# Reading a nanobody interface on a Dyella general stress protein

The surface this nanobody covers combines a helix rich in greasy side chains, neighboring strands and loops, and a positively charged patch. It belongs to a Dyella general stress protein with an FMN-binding split barrel domain, and the sequence shown may be just one domain.

Target: MTPHQYLEQARAIVANCELCFVLTPNDGEVNARVVQHLKVDDDLSVQFMTSRKTRKIRELTRAGSLSLTFLDEPGRSYVTLGGDAMVSDDPAVKEALWRETLRLWFPEGPHHPDVVAVTCRPRWIELWSLRRGIAPEPKGLNSIRLVQGSHGWETTVTSPPDAGEVHLLEPADVAETPSD

Starting nanobody: QVQLQESGGGTVQPGGSLKLSCSAAPELRSRFFASGWFRQAPGQEREFVAGIRNRDGSTYYADSVKGRFTISRDNAMNAVYLQMNSVKAEDTAVYYCAALRPFSLDDAGAGRFYWGQGTQVTVSS

A model of the two together, with the target as the first chain:
């Protein structure tokens, strides 16, 4: 299956989901909560609305990033994606995303200054699906990973038979700034 | 999942009054962030009518009903009410009770919406 075909499968899985978990980094840990995603673009950019006063906005703004996970339980499928976080208070962006059921959360409407739109532009996408036959080795325990490269989406795993041993993490492994 | 129950719908003359009620199952009491009323006329989108926030009792109204309708909550009965006064023909719709339960302690903007089955209000002379 090509990267483009995997992308289409990931889009189809996400289309079956009404909610997603938003994952934000916090000092080496991950915090999570559920949001109602409002728009999913062809490139799997995802938009939702929330309050600028929430912890998730502080965390994703500090990191410049977030991840989303989508569970399609009836389809025995999931997608996780992550990348650049963008926060907007532009009235046109908020109006385009607005649904009237959100007024129970935001009674003043989309133009209140606390209401913001968040966009996740994915740099990577992972997918797994029993329904779609996307359950790679070993024994369906891995997922397919797509990474945004200079020439479009690429499958990251070339799966050499000797791909890595499991290593125990030690304090020194997490104290360094990222090794490239 | 229907865990809210509306009552009080019916036919009313223009300029008249009607009171709608919404009750939640006992296991859902004191778990809502906000409750409210929406309405839908045939061939139209469901629209917001009124809402009440549980934390501070703040009330909110669509412009089309402001000054005519009053939302209220009875904590002892775990019920939400919509008092409809000075009703107009355009108020004819199916009225739905809605309640919102948040998924996260620190998150606004995401939660489970609970809906009733709807109650018909018809304004006719």
């Amino acid at each position: 299956m090509t990267p483009h075909q995997y992308l289409e499968q990931a889009r189809a899985i996400v289309a079956n989901c009404e909610l997603c978990f938003v994952l934000t980094p916090n000092d080496g840990e991950v915090n999570a909560r559920v949001v109602q995603h409002l728009k999913v673009d062809d490139d799997l950019s995802v938009q939702f609305m929330t309050s600028r006063k929430t912890r998730k906005i502080r965390e994703l703004t500090r990191a410049g990033s977030l991840s989303l996970t989508f569970l399609d339980e009836p389809g025995r499928s999931y997608v996780t994606l992550g990348g650049d976080a963008m926060v907007s208070d532009d009235p046109a962006v908020k109006e385009a995303l607005w649904r009237e059921t959100l007024r129970l959360w935001f009674p003043e409407g989309p133009h209140h200054p606390d209401v913001v739109a968040v966009t996740c532009r994915p740099r990577w996408i992972e997918l797994w699906s029993l329904r779609r036959g996307i359950a790679p080795e070993p024994k369906g325990l891995n997922s397919i990973r797509l990474v945004q490269g200079s020439h479009g989406w690429e499958t990251t795993v070339t799966s050499p038979p000797d791909a890595g041993e499991v290593h125990l993490l030690e304090p020194a492994d997490v104290a360094e700034t990222p090794s490239d | 999942q229907v865990q809210l129950q509306e009552s009080g719908g019916g036919t009313v003359q223009p300029g008249g009054s009607l009171k709608l009620s919404c009750s939640a199952a006992p296991e859902l009491r004191s778990r809502f962030f906000a409750s409210g009323w929406f309405r839908q006329a045939p061939g139209q989108e469901r629209e917001f009518v009124a809402g009440i926030r549980n934390r501070d009792g703040s009330t909110y109204y669509a412009d089309s009903v402001k000054g005519r309708f009053t939302i209220s909550r009875d904590n002892a009965m775990n019920a939400v009410y919509l008092q409809m006064n000075s009703v107009k023909a355009e108020d004819t719709a199916v009225y739905y009770c809605a309640a919102l339960r948040p998924f996260s302690l620190d998150d606004a903007g995401a939660g489970r919406f609970y809906w009733g089955q709807g109650t018909q209000v018809t304004v006719s002379s």

Numbering runs sequentially along each chain and follows no antibody scheme. All structures and binding effects here are computed estimates, with no experimental test behind them.

At the start, the binder's CDR1, CDR3 and framework gather around the target's helical stretch from E100 to W105. CDR3 also reaches target L19, R33, V34, V35, T50 and K56. Every mutation is in the binder, and each candidate is compared with the parent sequence, the best design up to that point.

## F103L + F113Y

In CDR3, F103 rests on target L19 and V34, and F113 on target T101 and L104. What comes of trading one ring for leucine and adding a hydroxyl to the other?

Result: The candidate ranks about level, so the parent sequence stays. Both positions keep their packing, and Y113 adds a hydrogen bond to the backbone of target T101. The mutations could be individually neutral or could offset each other.

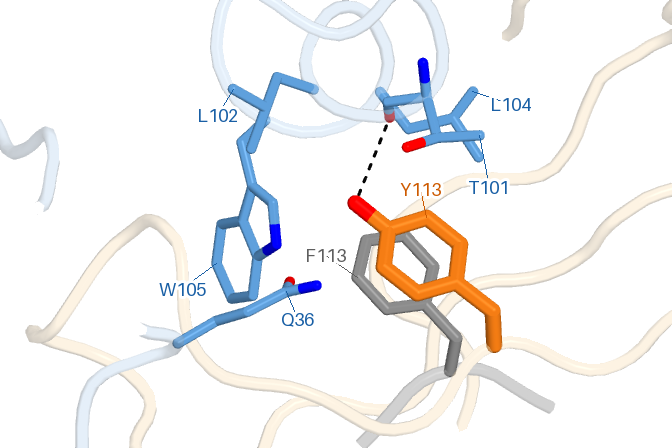
F113Y near target T101, L104 and W105, with the old side chain gray, the new one orange and target residues blue. Each close-up shows one of several predicted models, with close polar atoms joined by dashes; some don't hold up in repeat predictions, and the text doesn't count them.

## S104M + G111V

In CDR3, S104 has no lasting target contact and G111 grazes target W105. How do larger, greasier residues fare here?

Result: Computed binding goes down sharply, and the model cannot place the binder reliably. Valine may disrupt a loop shape that needs glycine, but methionine could also be responsible.

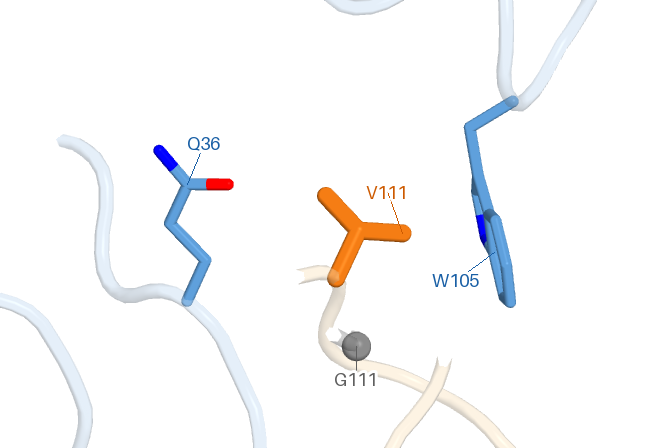
G111V beside target Q36 and W105.

## F33W + F103H

CDR1's F33 lies against target W105, while binder F103 covers target L19 and V34. What if the first ring grows and the second turns polar?

Result: This candidate is less likely to bind, by the model, and has no dependable pose. Crowding by tryptophan and a poor match between histidine and greasy neighbors are both plausible.

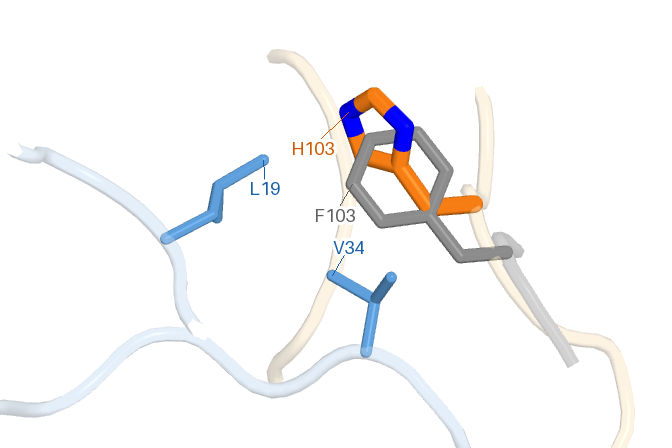
F103H with target L19 and V34.

## F113Y

Binder F113 packs against target T101 and L104. What does the hydroxyl do on its own?

Result: The candidate comes out ahead in the prediction and becomes the parent sequence. Y113 keeps the packing and hydrogen-bonds to target W105 and the T101 backbone, which probably anchors the ring. In hindsight, F103L seems to have canceled this gain earlier.

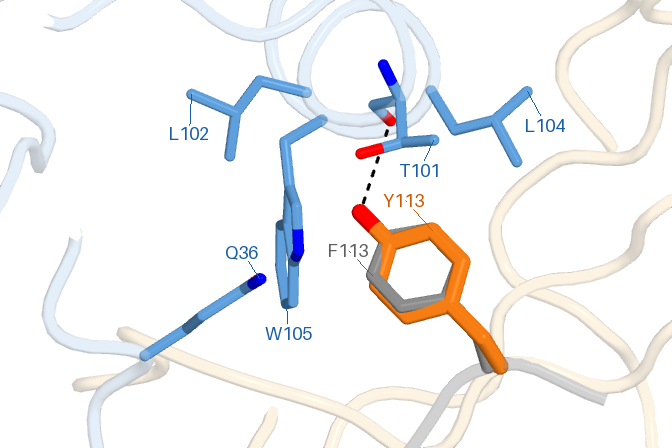
F113Y among target T101, L104 and W105.

## D107S

In the parent sequence, CDR3's D107 forms salt bridges with target R33, R55 and K56, along with backbone hydrogen bonds. What follows when small, neutral serine replaces it?

Result: Computed binding goes up, and D107S is carried forward. S107 hydrogen-bonds to the backbone of target V34 and touches target W105, while binder D106 now meets target R33. Other contacts come and go, including a new salt bridge from binder R53 to target E108. The loop probably resettles, leaving D106 to serve the positive patch.

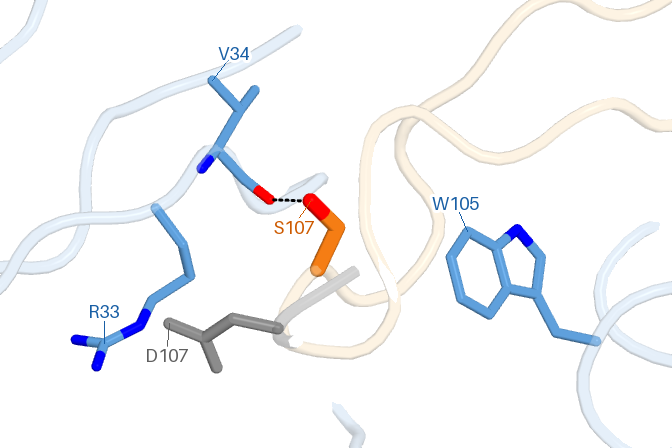
D107S near target R33, V34 and W105, with the old binder laid onto the new pose.

## L105Y + R112I

CDR3's L105 only brushes target T54, and R112 has no regular partner on the target. Does changing such peripheral residues matter?

Result: The pair ranks better and joins the parent sequence. Neither new residue gains a contact. Elsewhere, binder F33, F48 and F103 pick up packing on target W105, E100 and L19, respectively, while salt bridges to target E108 and K56 disappear. The effect may be indirect, and neither mutation can be credited alone.

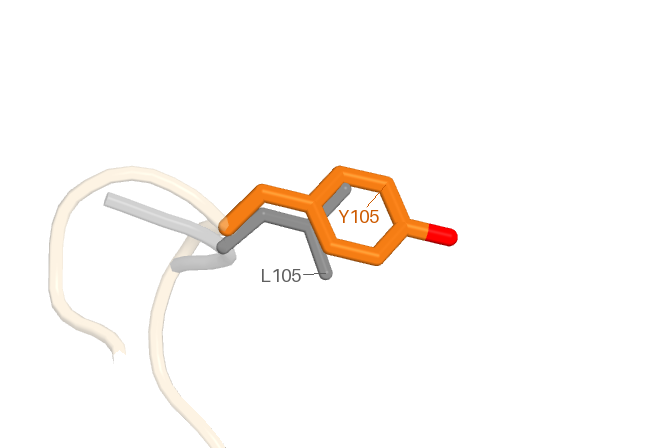
L105Y, with no target residue close enough to draw.

## A34G + Y113V

CDR1's A34 touches target L104, and binder Y113 packs on target T101 and L104 while bonding to the T101 backbone. What happens when both shrink?

Result: The candidate falls far behind in the prediction. G34 loses its contact, and V113 reaches target L104 and W105 but gives up T101. Binder A108 also releases target T50 and W105. Together, the smaller residues probably loosen the fit against the helix.

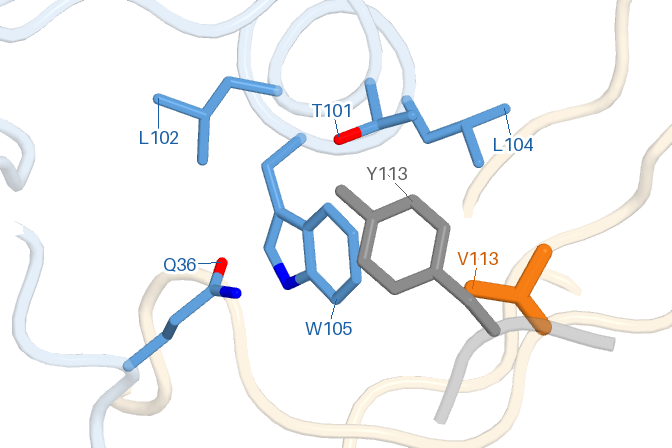
Y113V near target T101, L104 and W105.

## Y113R

Binder Y113 offers target T101 and L104 a flat ring with a polar tip. How does long, charged arginine compare?

Result: It ranks worse. R113 merely skims target Q36 and T101. Although arginine can donate hydrogen bonds, its flexible chain apparently cannot reproduce the ring's packing.

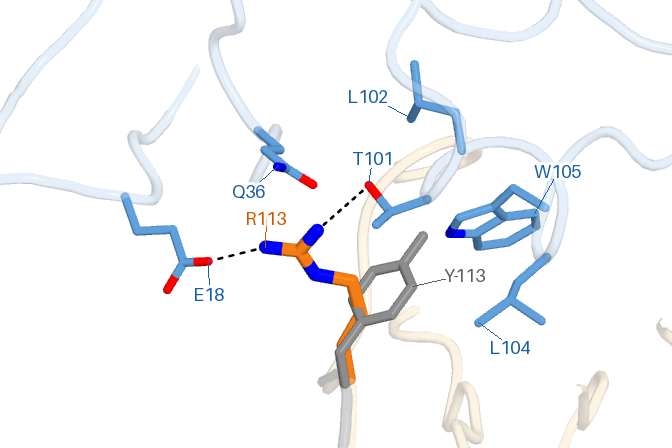
Y113R with target Q36, T101 and L104.

## A110I

CDR3's A110 sits against target V35 and Q36, and its backbone hydrogen-bonds to target W105. What does extra hydrophobic bulk do here?

Result: By the model, the candidate is much less likely to bind, and no reliable pose emerges. The space probably suits a methyl group but cannot hold a branched side chain.

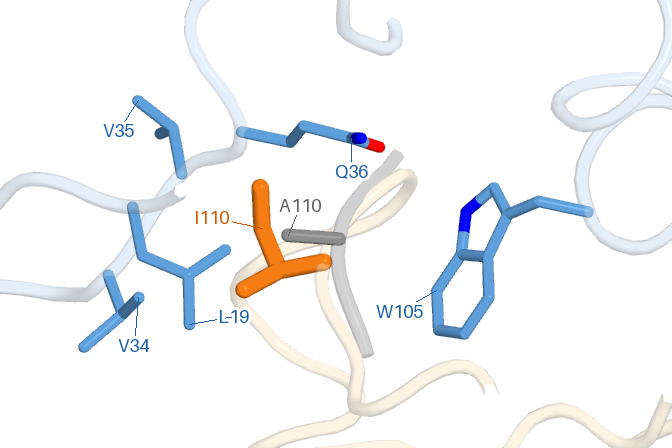
A110I among target V34, V35, Q36 and W105.

## D106I

CDR3's D106 now forms salt bridges with target R33 and R55 and hydrogen bonds with the backbone of target R55 and K56. How does nonpolar isoleucine fare in its place?

Result: Computed binding drops steeply. I106 makes no lasting contact, and binder S107 and A110 lose their hydrogen bonds to target V34 and W105. The aspartate seems both to match the positive patch and to hold the loop in position.

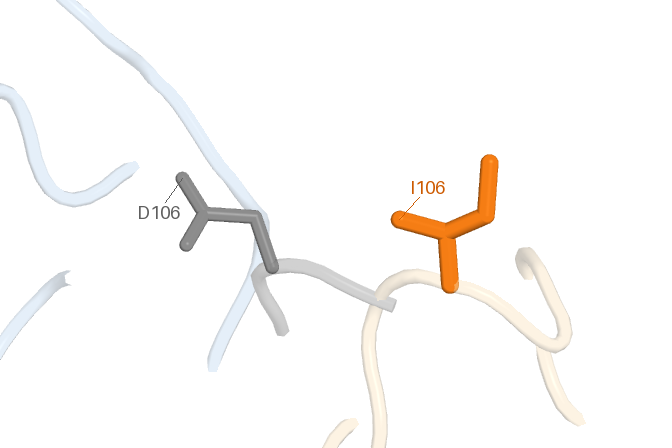
D106I, with the old binder laid onto the new pose and no target residue near enough to draw.

## A34S + S107D

Binder A34 packs on target L104, and binder S107 bonds to the backbone of target V34. What comes of adding a hydroxyl to the first and returning the second to aspartate?

Result: This candidate ranks far worse. S34 bonds to the backbone of target L104 and D107 forms salt bridges with target R33 and K56, but binder D106 loses its hold on R33. The adjacent aspartates may compete, consistent with the earlier gain from D107S, though A34S could share the cost.

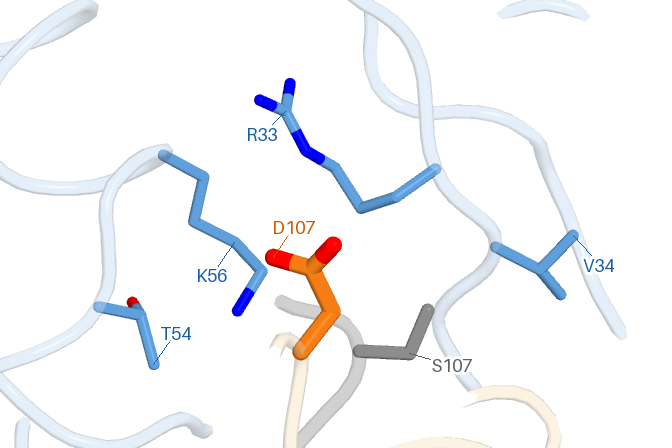
S107D near target R33, V34 and K56.

## F33D + L100I

Binder F33 contacts target W105, and CDR3's L100 contacts target L104 and W105. What if the ring becomes an acid and the leucine's branch moves?

Result: The prediction puts the candidate far behind. I100 keeps both partners, but D33 has none, and binder A108 and A110 lose contacts with target W105. Removing aromatic cover from that tryptophan is a likely cause, although L100I is not tested separately.

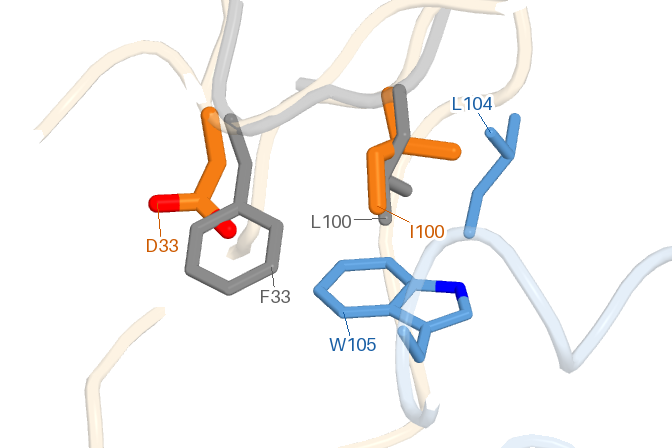
L100I and F33D beside target L104 and W105.

## Y113T

Binder Y113 spans target T101 and L104 and bonds to the T101 backbone. What does threonine, with a hydroxyl but no ring, make of this site?

Result: Computed binding goes down. T113 only grazes target L104. Taken with the other variants here, this suggests that the hydroxyl helps when a ring supplies reach and packing.

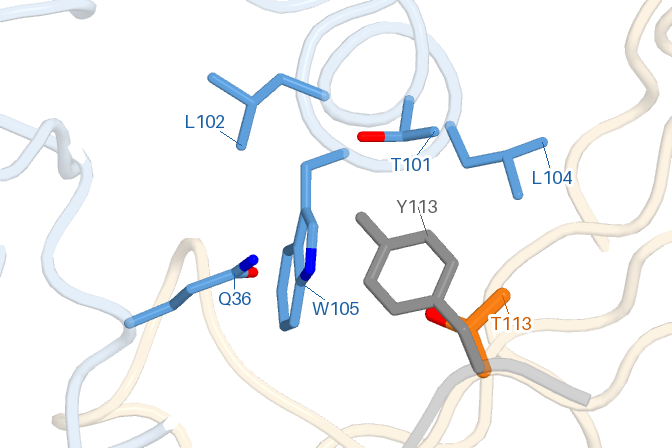
Y113T near target T101 and L104.

## S107R

Binder S107 hydrogen-bonds to the backbone of target V34. With aspartate already tried here, what does the opposite charge do?

Result: The model makes this candidate much less likely to bind. R107 lies against target R33, and binder D106 loses packing on target R33 and R55. Bulk and charge repulsion probably both interfere, and small, neutral serine outranks either charged option.

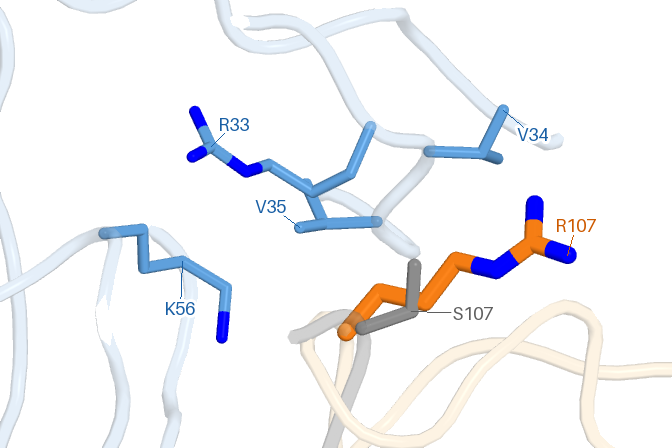
S107R with target R33, V34 and K56.

## L100Y

Binder L100 fits against target L104 and W105. How does an aromatic ring compare?

Result: The candidate comes out behind in the prediction. Y100 keeps both contacts, but binder A110 and Y113 lose their hydrogen bonds to target W105 and T101. The larger side chain may push neighboring parts of CDR3 out of place.

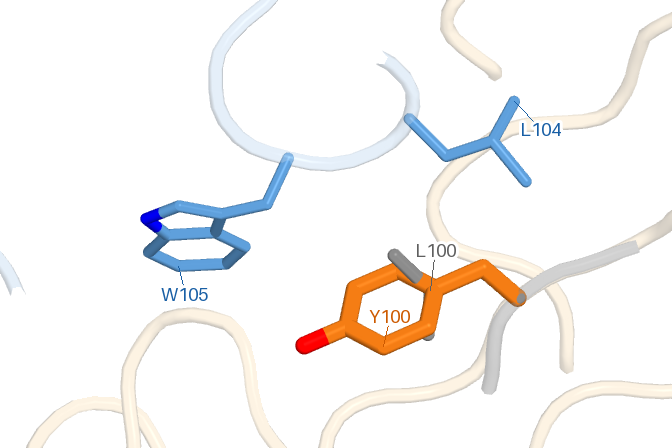
L100Y against target L104 and W105.

## G36S

CDR1's G36 lies just within reach of target L104. What does giving it a small side chain do?

Result: It ranks worse. S36 packs on target L104 and salt bridges form elsewhere, but binder A108 loses target T50 and W105, and binder F48 loses target E100. Even this little extra volume may shift how the binder sits.

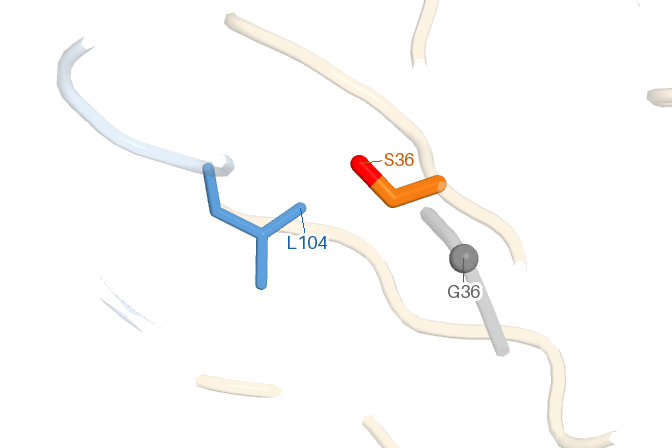
G36S next to target L104.

## R53M + A108D

CDR2's R53 now only brushes target P107. CDR3's A108 packs on target W105 and bonds through its backbone to target T50. What follows from removing a positive charge and adding a negative one?

Result: Computed binding falls a long way. M53 packs on target P107, and D108 hydrogen-bonds to target T50 and S51 and forms a salt bridge with target K56, while binder A110 loses its bond to target W105. The added contacts do not explain the decline. Burying a charge may be costly, but R53M could also contribute.

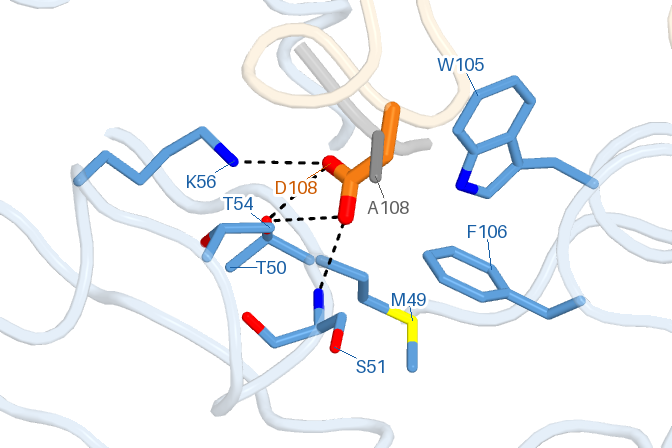
A108D among target T50, S51, K56 and W105.

## F103K

Binder F103 covers target L19 and V34. How does lysine, a hydrocarbon chain with a charged tip, serve here?

Result: The candidate ranks far worse. K103 still touches both residues, but binder D106 and A110 lose contacts with target R33, K56 and W105. A charge probably suits this greasy spot poorly, which fits the milder outcome of the leucine candidate.

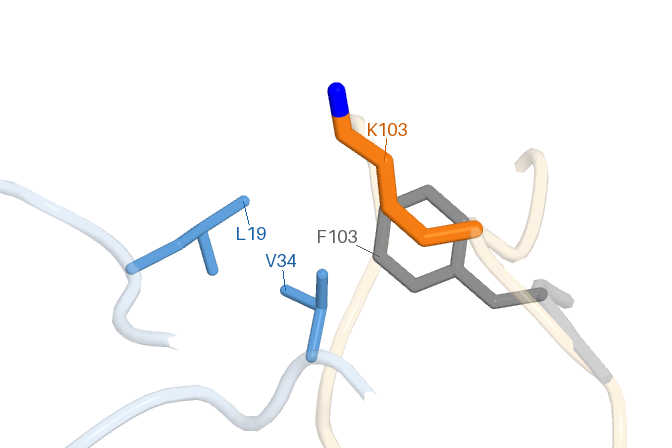
F103K with target L19 and V34.

## What this target wants from a binder

The best design carries F113Y + D107S + L105Y + R112I. It comes out far ahead of the start in the prediction, with a confidently modeled interface.

Final nanobody: QVQLQESGGGTVQPGGSLKLSCSAAPELRSRFFASGWFRQAPGQEREFVAGIRNRDGSTYYADSVKGRFTISRDNAMNAVYLQMNSVKAEDTAVYYCAALRPFSYDSAGAGIYYWGQGTQVTVSS

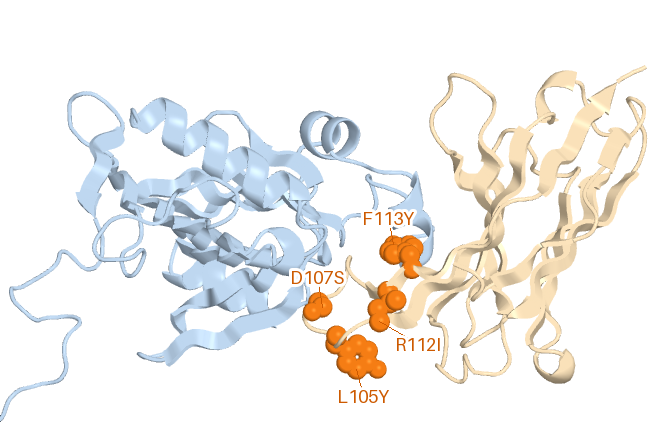
The final complex, with the target pale blue, the binder pale orange and side chains that differ from the start as orange spheres.

The predictions favor close hydrophobic cover around target T101, L104 and W105, supplied by binder F33, A34, F38, L100, P102, Y113 and W115. Tyrosine does best among the residues tried at binder position 113, apparently by combining packing with a hydrogen bond. Leucine beats tyrosine at binder position 100, and target L19 and V34 seem to prefer a nonpolar partner such as binder F103.

At the target's positive patch of R33, R55 and K56, the model favors aspartate at binder position 106 with serine at 107. Binder Y105 and I112 are favored as a pair, for unclear reasons.

The predictions argue against added bulk at binder G36 and A110, a charge at binder 103 or 107, and losing the ring at binder 113. Paired mutations suggest, less firmly, keeping binder A108 and G111 small too. A new contact is no guarantee of better predicted binding, especially when the surrounding loop gives up its own contacts to make room.